# A nanobody interface on Bradysia odorant-binding protein 44

## The covered surface

The nanobody covered a surface of odorant-binding protein 44 from Bradysia made of several helices and their connecting loops, where aromatic and aliphatic side chains lay among charged ones. All structures and outcomes here were computed, and none was tested by experiment.

Target sequence: MKNYISLILMFVLVANGDQEKWSVRTTRDGLYSYNNCVNKLNIPADDVLKIEKISDPLNRQILECVYNDLGFYTEGIGFRVDRIVQQFGGGPVMENVVTMCIPIGSSDPVADQIIVVEECFRMEKVGGYQE

Starting nanobody (VHH) sequence: QVQLQESGGGLVQPGGSLRLSCAASGSTFIFNIMGWYRQAPGKQRELVAAILVGGDTYYADSVKGRFTISRDNAKNTVYLQMNSLKPEDTAVYYCTAKGGLFFFFYWGQGTQVTVSS

Modelled complex:
């Protein structure tokens, strides 16, 4: 009895913990993730500061790392559409925009998919983007 | 809407100084990279200086030792102190801000800097 209850609680906590671990990311979360990814990838600060285009090969590597770190992309699952929608405030309009931007079923490298997603978010003015 | 508001440009004599400012408004994000580009007539746009949120800086060789970039993260503002100005520094200077949670690129409308006697 006691061991079964402990096992059930542990399974529920692990499953719910994985689902509940993720929460809307703050500005600080994004800044730390970006800096950590730059360091993890051993990219010199000068090279980061020279990035002019979102499509720069270095930017692609950094953003792939950031998307994984922030939980917007998970290996084996793909883009976490529910999390990205929640990050932008939720609702059916945002759900439609995010779903339209995500390249479901793409066989392209993940870093290339992320650039497409980012450009689509910019074009749809997600997150208050202004050119 | 994110807007970059530039100020501090103008006409100055060779050897003079100017301080450019650029404030980002309409954003809850602190940008990973803020910086300055410039474009002289008939020339390609070039990166002048940039600064990471953590303080690391980059300068083009042509401005090292004369220009200093800094930022105030609480005000979402970047500054460019330009000393020992030369006629070849004459250009439209564009403020940039890059990053946030999703790595968007923002550009100001530009401010004219003219170095002439």
């Amino acid at each position: 009895m006691k061991n079964y209850i402990s096992l059930i609680l542990m399974f529920v906590l692990v499953a719910n913990g994985d689902q509940e671990k993720w929460s809307v990311r703050t500005t600080r979360d994004g800044l730390y993730s970006y800096n950590n990814c730059v360091n993890k990838l051993n990219i010199p600060a000068d090279d980061v500061l020279k990035i002019e285009k979102i499509s720069d090969p270095l930017n692609r590597q950094i953003l792939e790392c950031v998307y994984n770190d922030l939980g917007f992309y998970t290996e084996g699952i793909g883009f976490r559409v529910d999390r990205i929608v929640q990050q932008f405030g939720g609702g059916p309009v945002m759900e439609n925009v995010v779903t339209m931007c995500i390249p479901i079923g793409s066989s392209d490298p993940v870093a290339d998919q992320i650039i497409v997603v980012e450009e689509c978010f910019r074009m749809e003015k997600v997150g208050g983007y202004q050119e | 809407q994110v807007q970059l508001q530039e100020s501090g440009g103008g006409l100055v004599q060779p050897g003079g100084s100017l301080r450019l400012s650029c404030a980002a408004s309409g954003s809850t994000f602190i940008f990973n990279i803020m910086g300055w580009y410039r474009q002289a007539p008939g020339k390609q746009r070039e990166l002048v200086a940039a600064i990471l949120v953590g303080g690391d800086t980059y300068y083009a060789d042509s401005v090292k030792g004369r220009f200093t970039i800094s930022r105030d993260n609480a005000k979402n503002t970047v500054y460019l102190q330009m000393n020992s100005l030369k006629p070849e520094d004459t250009a439209v200077y564009y403020c940039t801000a890059k990053g946030g949670l999703f790595f968007f690129f923002y550009w100001g409308q530009g401010t004219q800097v003219t170095v002439s006697s």

Numbering is sequential along each chain and follows no antibody scheme. Replacements were always made in the nanobody, and the residues they contacted belong to the target. Each mutant was built on the incumbent, the leading design at that point, and compared with it.

## The target's aromatic patch and Leu49 face

The first mutant carried aspartate in place of Asn32 and tyrosine in place of Phe102, and its predicted affinity fell sharply. Asn32, in CDR1, had rested against target Leu31 and Tyr34. Phe102, in CDR3, had occupied a largely aromatic patch that included target Tyr67, Phe72, Phe88 and Phe121. The mutant could not be placed reliably on the target. Burying a new charge or hydroxyl may have been costly, but the two effects could not be separated.

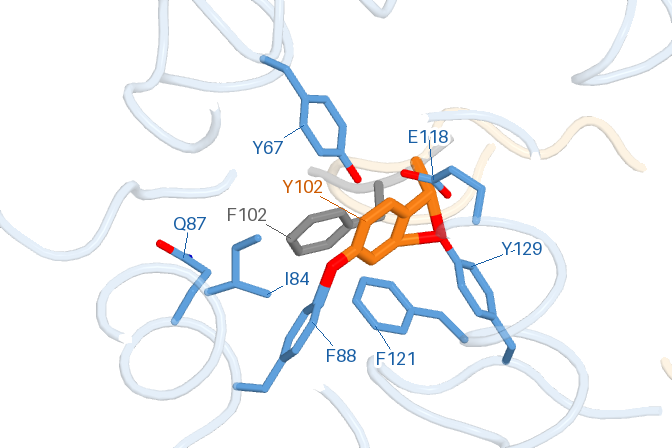
Tyrosine in place of Phe102 near target Tyr67, Phe88 and Phe121, with the old side chain gray, the new one orange and target residues blue. These views use one predicted model apiece and draw its polar contacts as dashes; the text follows the consensus of the predictions, so the two can differ.

Aspartate in place of Ala50, with valine in place of Ile51, made the nanobody much less likely to bind, by the model. Of these CDR2 residues, Ala50 had sat against target Leu49, while Ile51 had only grazed it. No dependable complex emerged. A carboxylate facing leucine seemed the likelier problem, although it was not tried alone.

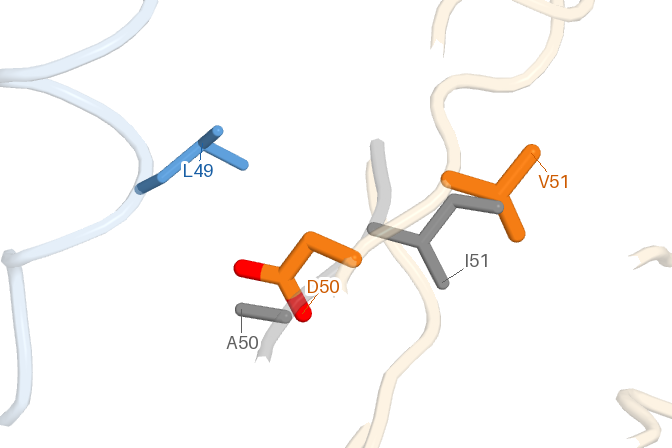
Aspartate in place of Ala50 and valine in place of Ile51, beside target Leu49.

Methionine in place of both Ile33 and Phe103 was predicted to be harmful. Ile33, in CDR1, had met target Val48 and Leu49. Phe103, in CDR3, had lain against target Tyr34, Asn59 and Leu63, with its backbone hydrogen-bonded to Glu118. The mutant's position was uncertain, so it could only be inferred that flexible chains filled these sites less well than a branched chain and a ring.

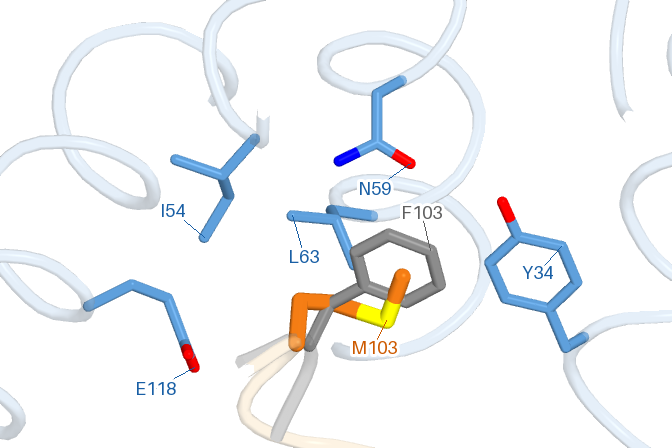
Methionine in place of Phe103, with target Tyr34, Asn59, Leu63 and Glu118.

With tryptophan in place of Ile51 as the only replacement, predicted affinity decreased. The isoleucine's marginal contact with target Leu49 did not explain this, and the mutant gave no trustworthy pose. The bulky indole may have disturbed CDR2 itself.

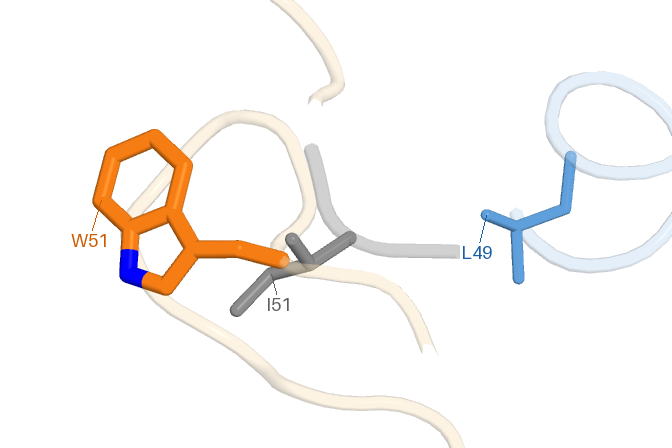
Tryptophan in place of Ile51, near target Leu49.

## CDR1 and the tip of CDR3

Leucine in place of Ile30, together with phenylalanine in place of Leu101, was predicted to be helpful. Position 30 in CDR1 touched target Leu31 both before and after. In CDR3, Leu101 had rested on target Gln87, whereas Phe101 also reached Arg25, Thr26, Thr27, Phe72 and Phe88. A ring extending into the aromatic patch was a plausible source of the gain, though it was not isolated. This mutant became the incumbent.

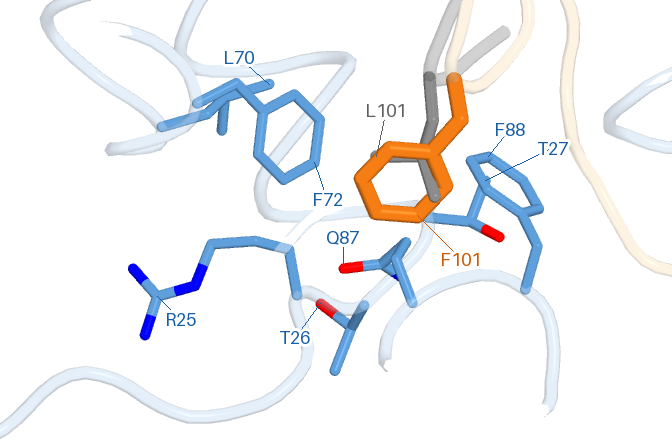
Phenylalanine in place of Leu101, among target Arg25, Thr26, Thr27, Phe72, Gln87 and Phe88.

Glycine in place of Leu30 came next, and predicted affinity rose. Direct contact with target Leu31 almost vanished, but the nanobody's Val53, in CDR2, gained contacts with target Tyr32 and Asn35. Meanwhile Phe101 left target Thr26 and Thr27, and Phe102 left Phe72. Removing the side chain may have let CDR2 settle closer to that helix, outweighing the losses. The glycine was carried forward, along with Phe101.

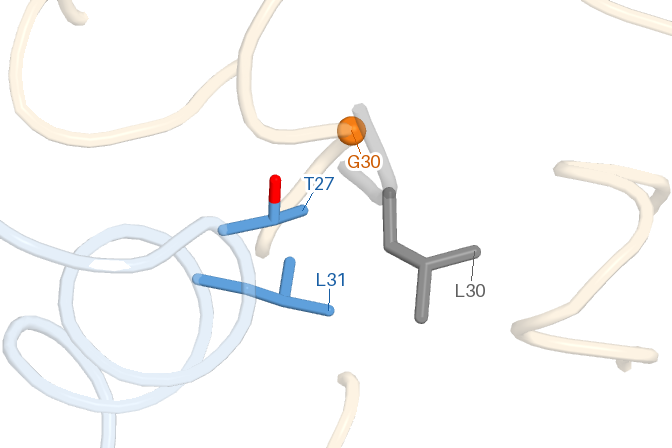
Glycine in place of Leu30, beside target Thr27 and Leu31.

A mutant with leucine in place of Phe29 and methionine in place of Phe103 showed a large decrease in predicted affinity. Phe29, in CDR1, had only brushed the target, and Leu29 made firmer contact, at target Arg25 and Gly30. Met103 retained target Tyr34 and Leu63 but lost Asn59 and the backbone hydrogen bond to Glu118. Val53 also slipped from target Tyr32, and Phe101 from Leu70. Methionine at 103 had now appeared in two unfavorable mutants, suggesting a preference for the ring without proving it.

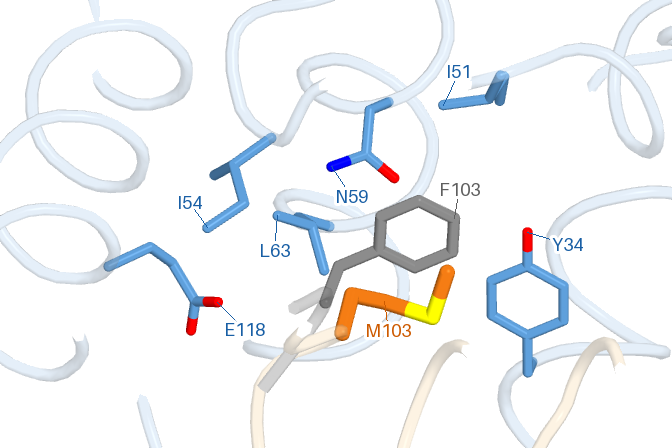
Methionine in place of Phe103, with target Tyr34, Ile54, Asn59, Leu63 and Glu118.

## The target's edge from Asp46 to Ile54

Alanine in place of both Leu52 and Phe105 was predicted to be very harmful. Leu52, in CDR2, had covered target Leu49, and Phe105, in CDR3, had lain along the target loop from Ile51 to Ile54. The model could not settle on a complex. Trimming both side chains to methyl groups presumably removed too much nonpolar contact along this edge.

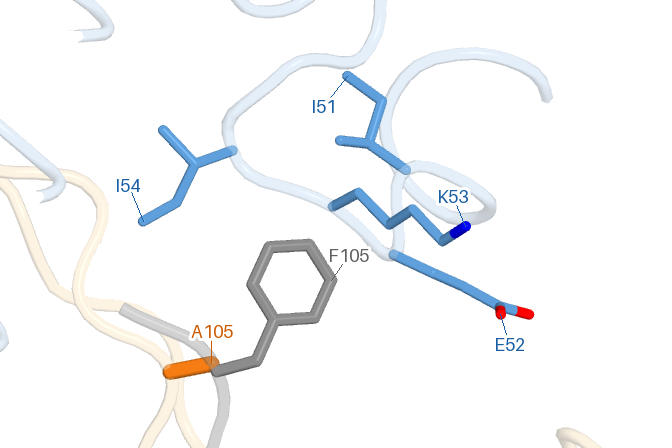
Alanine in place of Phe105, by target Ile51, Glu52, Lys53 and Ile54.

Predicted affinity fell steeply with tyrosine in place of Thr57 and valine in place of Tyr58, both in CDR2. Position 57 remained peripheral despite its new ring. Tyr58 had spanned target Asp46, Leu49 and Lys50, but the shorter valine reached only Leu49. Elsewhere, Val53 lost target Tyr32 and Phe101 lost Leu70, while Phe102 regained Phe72. Reduced coverage at 58 may have contributed in this pose.

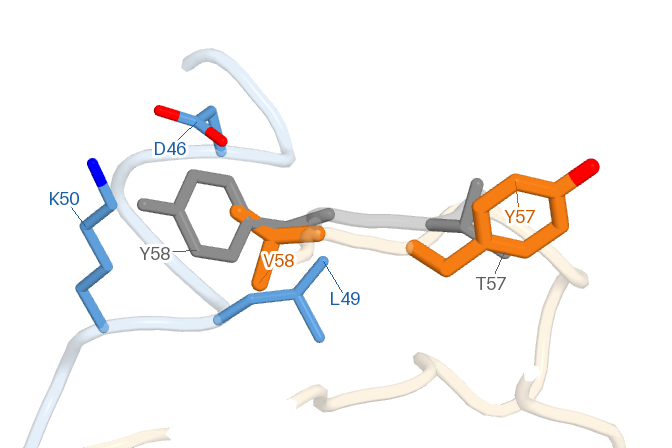
Valine in place of Tyr58 and tyrosine in place of Thr57, with target Asp46, Leu49 and Lys50.

## Around target Phe88 and the interface margins

Arginine in place of Phe102 left the nanobody far less likely to bind, by the model. The phenylalanine had contacted target Phe88, Phe121 and Val126. Arginine still met both rings, reached Tyr129, formed a salt bridge with Glu118 and hydrogen-bonded to the backbone of Val126. However, the neighboring Phe103 lost its backbone hydrogen bond to target Glu118. The new polar bonds apparently did not repay that loss and the cost of bringing a charge into an aromatic site.

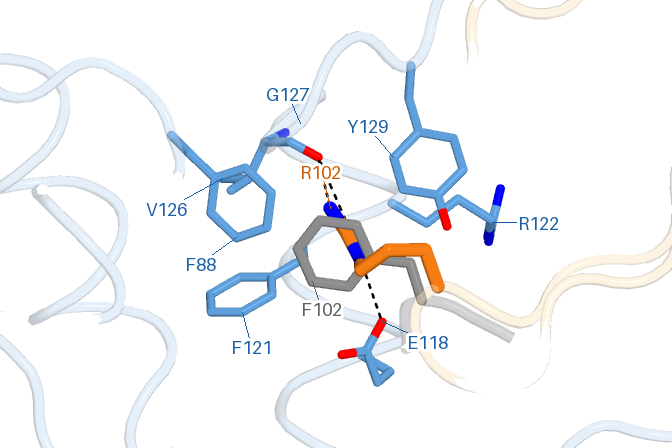
Arginine in place of Phe102, among target Phe88, Glu118, Phe121, Val126 and Tyr129.

The pairing of leucine in place of Phe101 with alanine in place of Phe105 was predicted to be strongly harmful. Leu101 kept target Phe72 and Phe88 and traded Leu70 for Tyr67. Ala105, by contrast, held none of the phenylalanine's contacts with the target's Ile51 to Ile54 loop. That vacancy was the more visible defect, although reversing the earlier replacement at 101 may also have mattered.

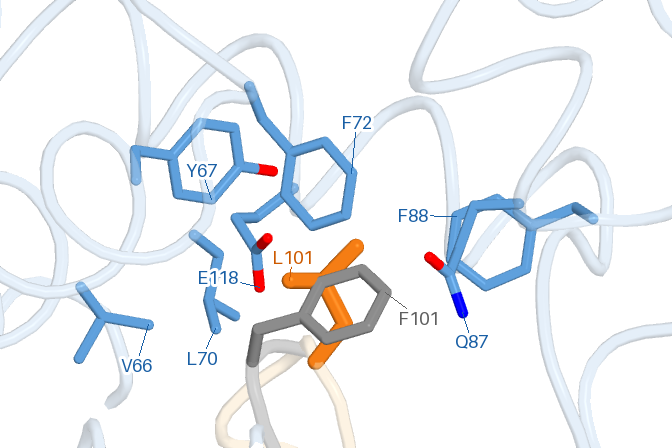
Leucine in place of Phe101, with target Tyr67, Leu70, Phe72 and Phe88.

Tyrosine in place of Phe29, combined with aspartate in place of Tyr58, was predicted to be harmless, leaving the outlook about the same. The nanobody adopted a different pose, in which Tyr29 had no persistent contact. Asp58 gave up the tyrosine's site at target Asp46, Leu49 and Lys50 and formed a salt bridge with Arg28. The result therefore said little about whether aspartate suited the original site, and the incumbent was retained.

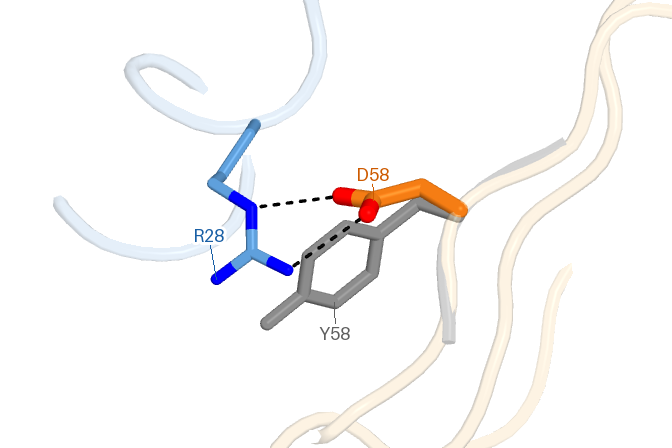
Aspartate in place of Tyr58 beside target Arg28, with the old nanobody laid onto the new pose.

For tryptophan in place of Phe101 plus aspartate in place of Phe103, predicted affinity decreased. The pose changed here too. Trp101 kept target Phe88, left Leu70 and Phe72, and met Arg25, Gly30, Gln87 and Gly127, with a hydrogen bond between its backbone and that of Gly127. Asp103 abandoned the site at target Tyr34, Asn59 and Leu63, contacting Tyr129 and forming a salt bridge with Arg122. These new interactions seemed not to compensate for those of the two phenylalanines.

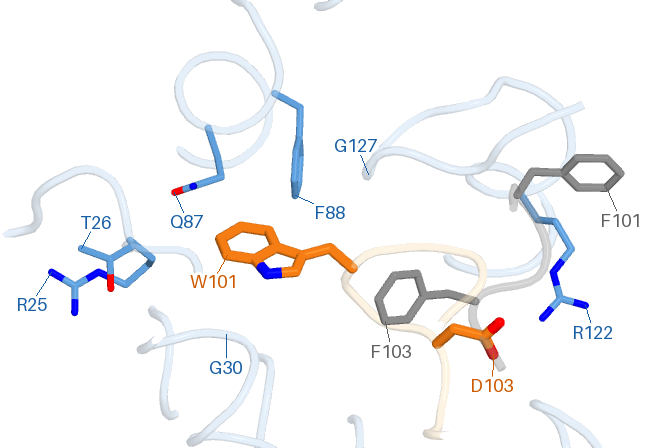
Tryptophan in place of Phe101 and aspartate in place of Phe103 near target Arg25, Phe88, Arg122 and Gly127, with the old nanobody laid onto the new pose.

## The target's Ile54 loop and Leu31 helix

Glutamate in place of Val53 and leucine in place of Phe105 produced a large fall in predicted affinity. Glu53 stayed against target Leu31 and hydrogen-bonded to Asn35, but lacked valine's contact with Tyr32. Leu105 made a backbone hydrogen bond to target Tyr129 yet no longer lay along the Ile51 to Ile54 loop. Phe104 shifted from target Arg122 toward Val126 and Gly127, and Phe101 lost Phe88. Once more, polar bonds appeared to be poor compensation for lost packing.

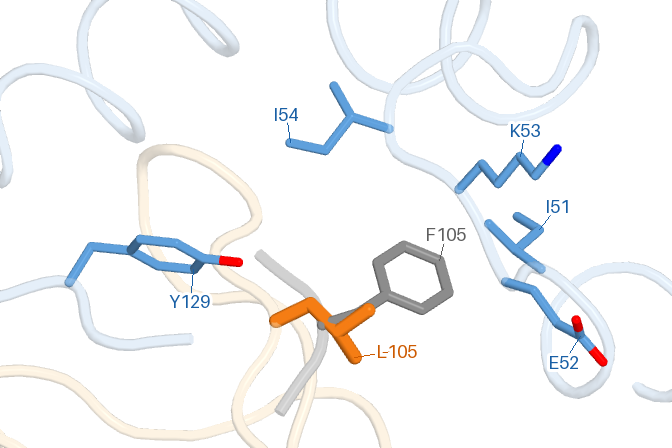
Leucine in place of Phe105, with target Ile51, Glu52, Lys53, Ile54 and Tyr129.

With isoleucine in place of Gly30 and leucine in place of Phe105, the model found binding much less likely. Ile30 restored contact with target Leu31, and a few other contacts formed, but Val53 lost target Tyr32 and Asn35, and Asp56 lost Ala45. This fitted the idea that bulk at 30 held CDR2 away. Leu105 merely skimmed target Glu52 and the chain's end, so either replacement could have been costly.

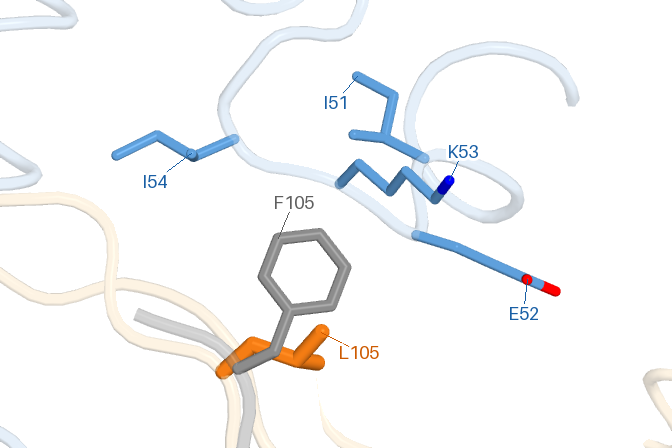
Leucine in place of Phe105, beside the target loop of Ile51, Glu52, Lys53 and Ile54.

## The rim near target Thr27

Alanine in place of Phe29, with serine in place of Thr57, increased predicted affinity. The phenylalanine had only glanced off target Thr27, Leu31, Gln87 and Phe88, whereas Ala29 formed a backbone hydrogen bond to Tyr129. Ser57 stayed as marginal as threonine near target Asp46 and Leu49, and Phe102 recovered Phe72. Shedding an underused ring may have let CDR1 sit closer, though the serine's share was unknown. Both replacements entered the incumbent.

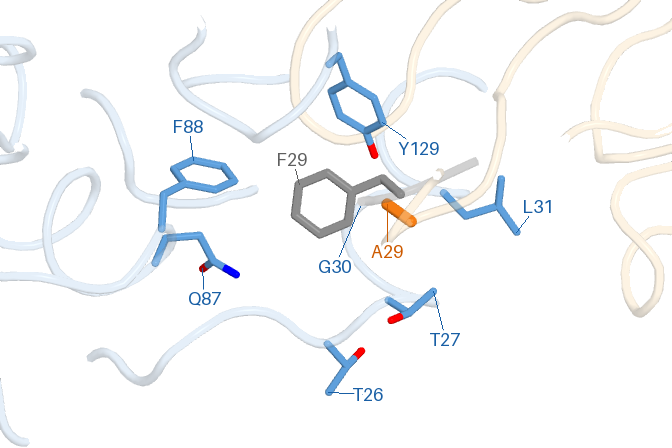
Alanine in place of Phe29, with target Thr27, Leu31, Gln87, Phe88 and Tyr129.

Serine in place of both Thr28 and Phe101 was predicted to be severely harmful. Thr28, in CDR1, had made a backbone hydrogen bond to target Thr27, and Phe101 had contacted target Arg25, Gly30, Phe72, Gln87 and Phe88. In the altered pose, Ser28 had no lasting partner and Ser101 only brushed target Ile54 and Glu118. A small polar side chain probably could not anchor CDR3 as the ring had, though the replacement at 28 may have contributed.

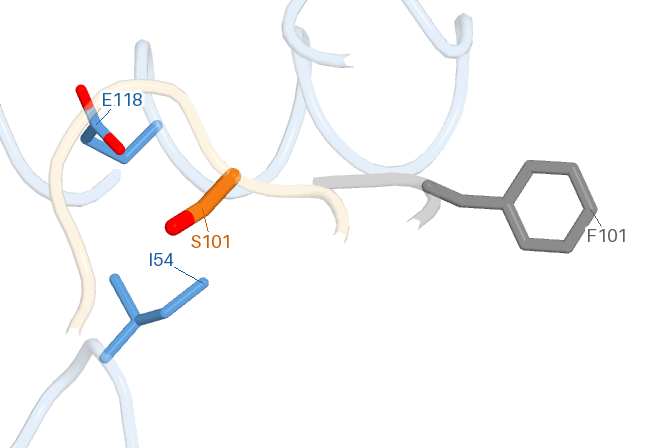
Serine in place of Phe101 near target Ile54 and Glu118, with the old nanobody laid onto the new pose.

## The interface as a whole

The best design overall carried alanine in place of Phe29, glycine in place of Ile30, serine in place of Thr57 and phenylalanine in place of Leu101. Its interface was modelled with confidence, and it was predicted to be far more likely to bind than the starting nanobody.

Final sequence: QVQLQESGGGLVQPGGSLRLSCAASGSTAGFNIMGWYRQAPGKQRELVAAILVGGDSYYADSVKGRFTISRDNAKNTVYLQMNSLKPEDTAVYYCTAKGGFFFFFYWGQGTQVTVSS

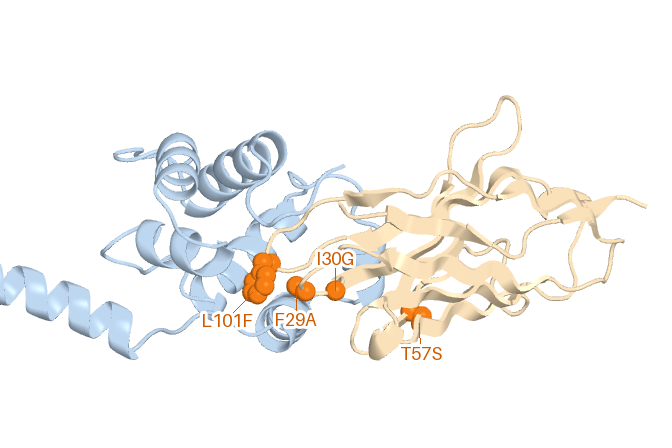
The whole final complex, with the target pale blue, the nanobody pale orange and side chains that differ from the start as orange spheres.

The predictions favored a run of phenylalanines in CDR3. Phe101 and Phe102 shared the target's aromatic patch around Phe72 and Phe88, Phe103 covered Tyr34, Asn59 and Leu63, and Phe105 lay along Glu52 and Lys53. Phe104, against target Phe121, Arg122 and Tyr129, was never varied. Of the CDR3 replacements, only that at 102 was tried alone, so the other preferences rested on paired changes.

Around this core, the model favored small residues at nanobody positions 29 and 30, which apparently left room for Val53 to meet the target's Leu31 helix and for CDR1 to hydrogen-bond through its backbone. Target Leu49 was well served by nonpolar or aromatic partners at nanobody positions 33, 50, 52 and 58. The predictions argued against bulk at 51, against shrinking the CDR3 rings, and against charges in the nonpolar sites of this pose, even where a salt bridge could form.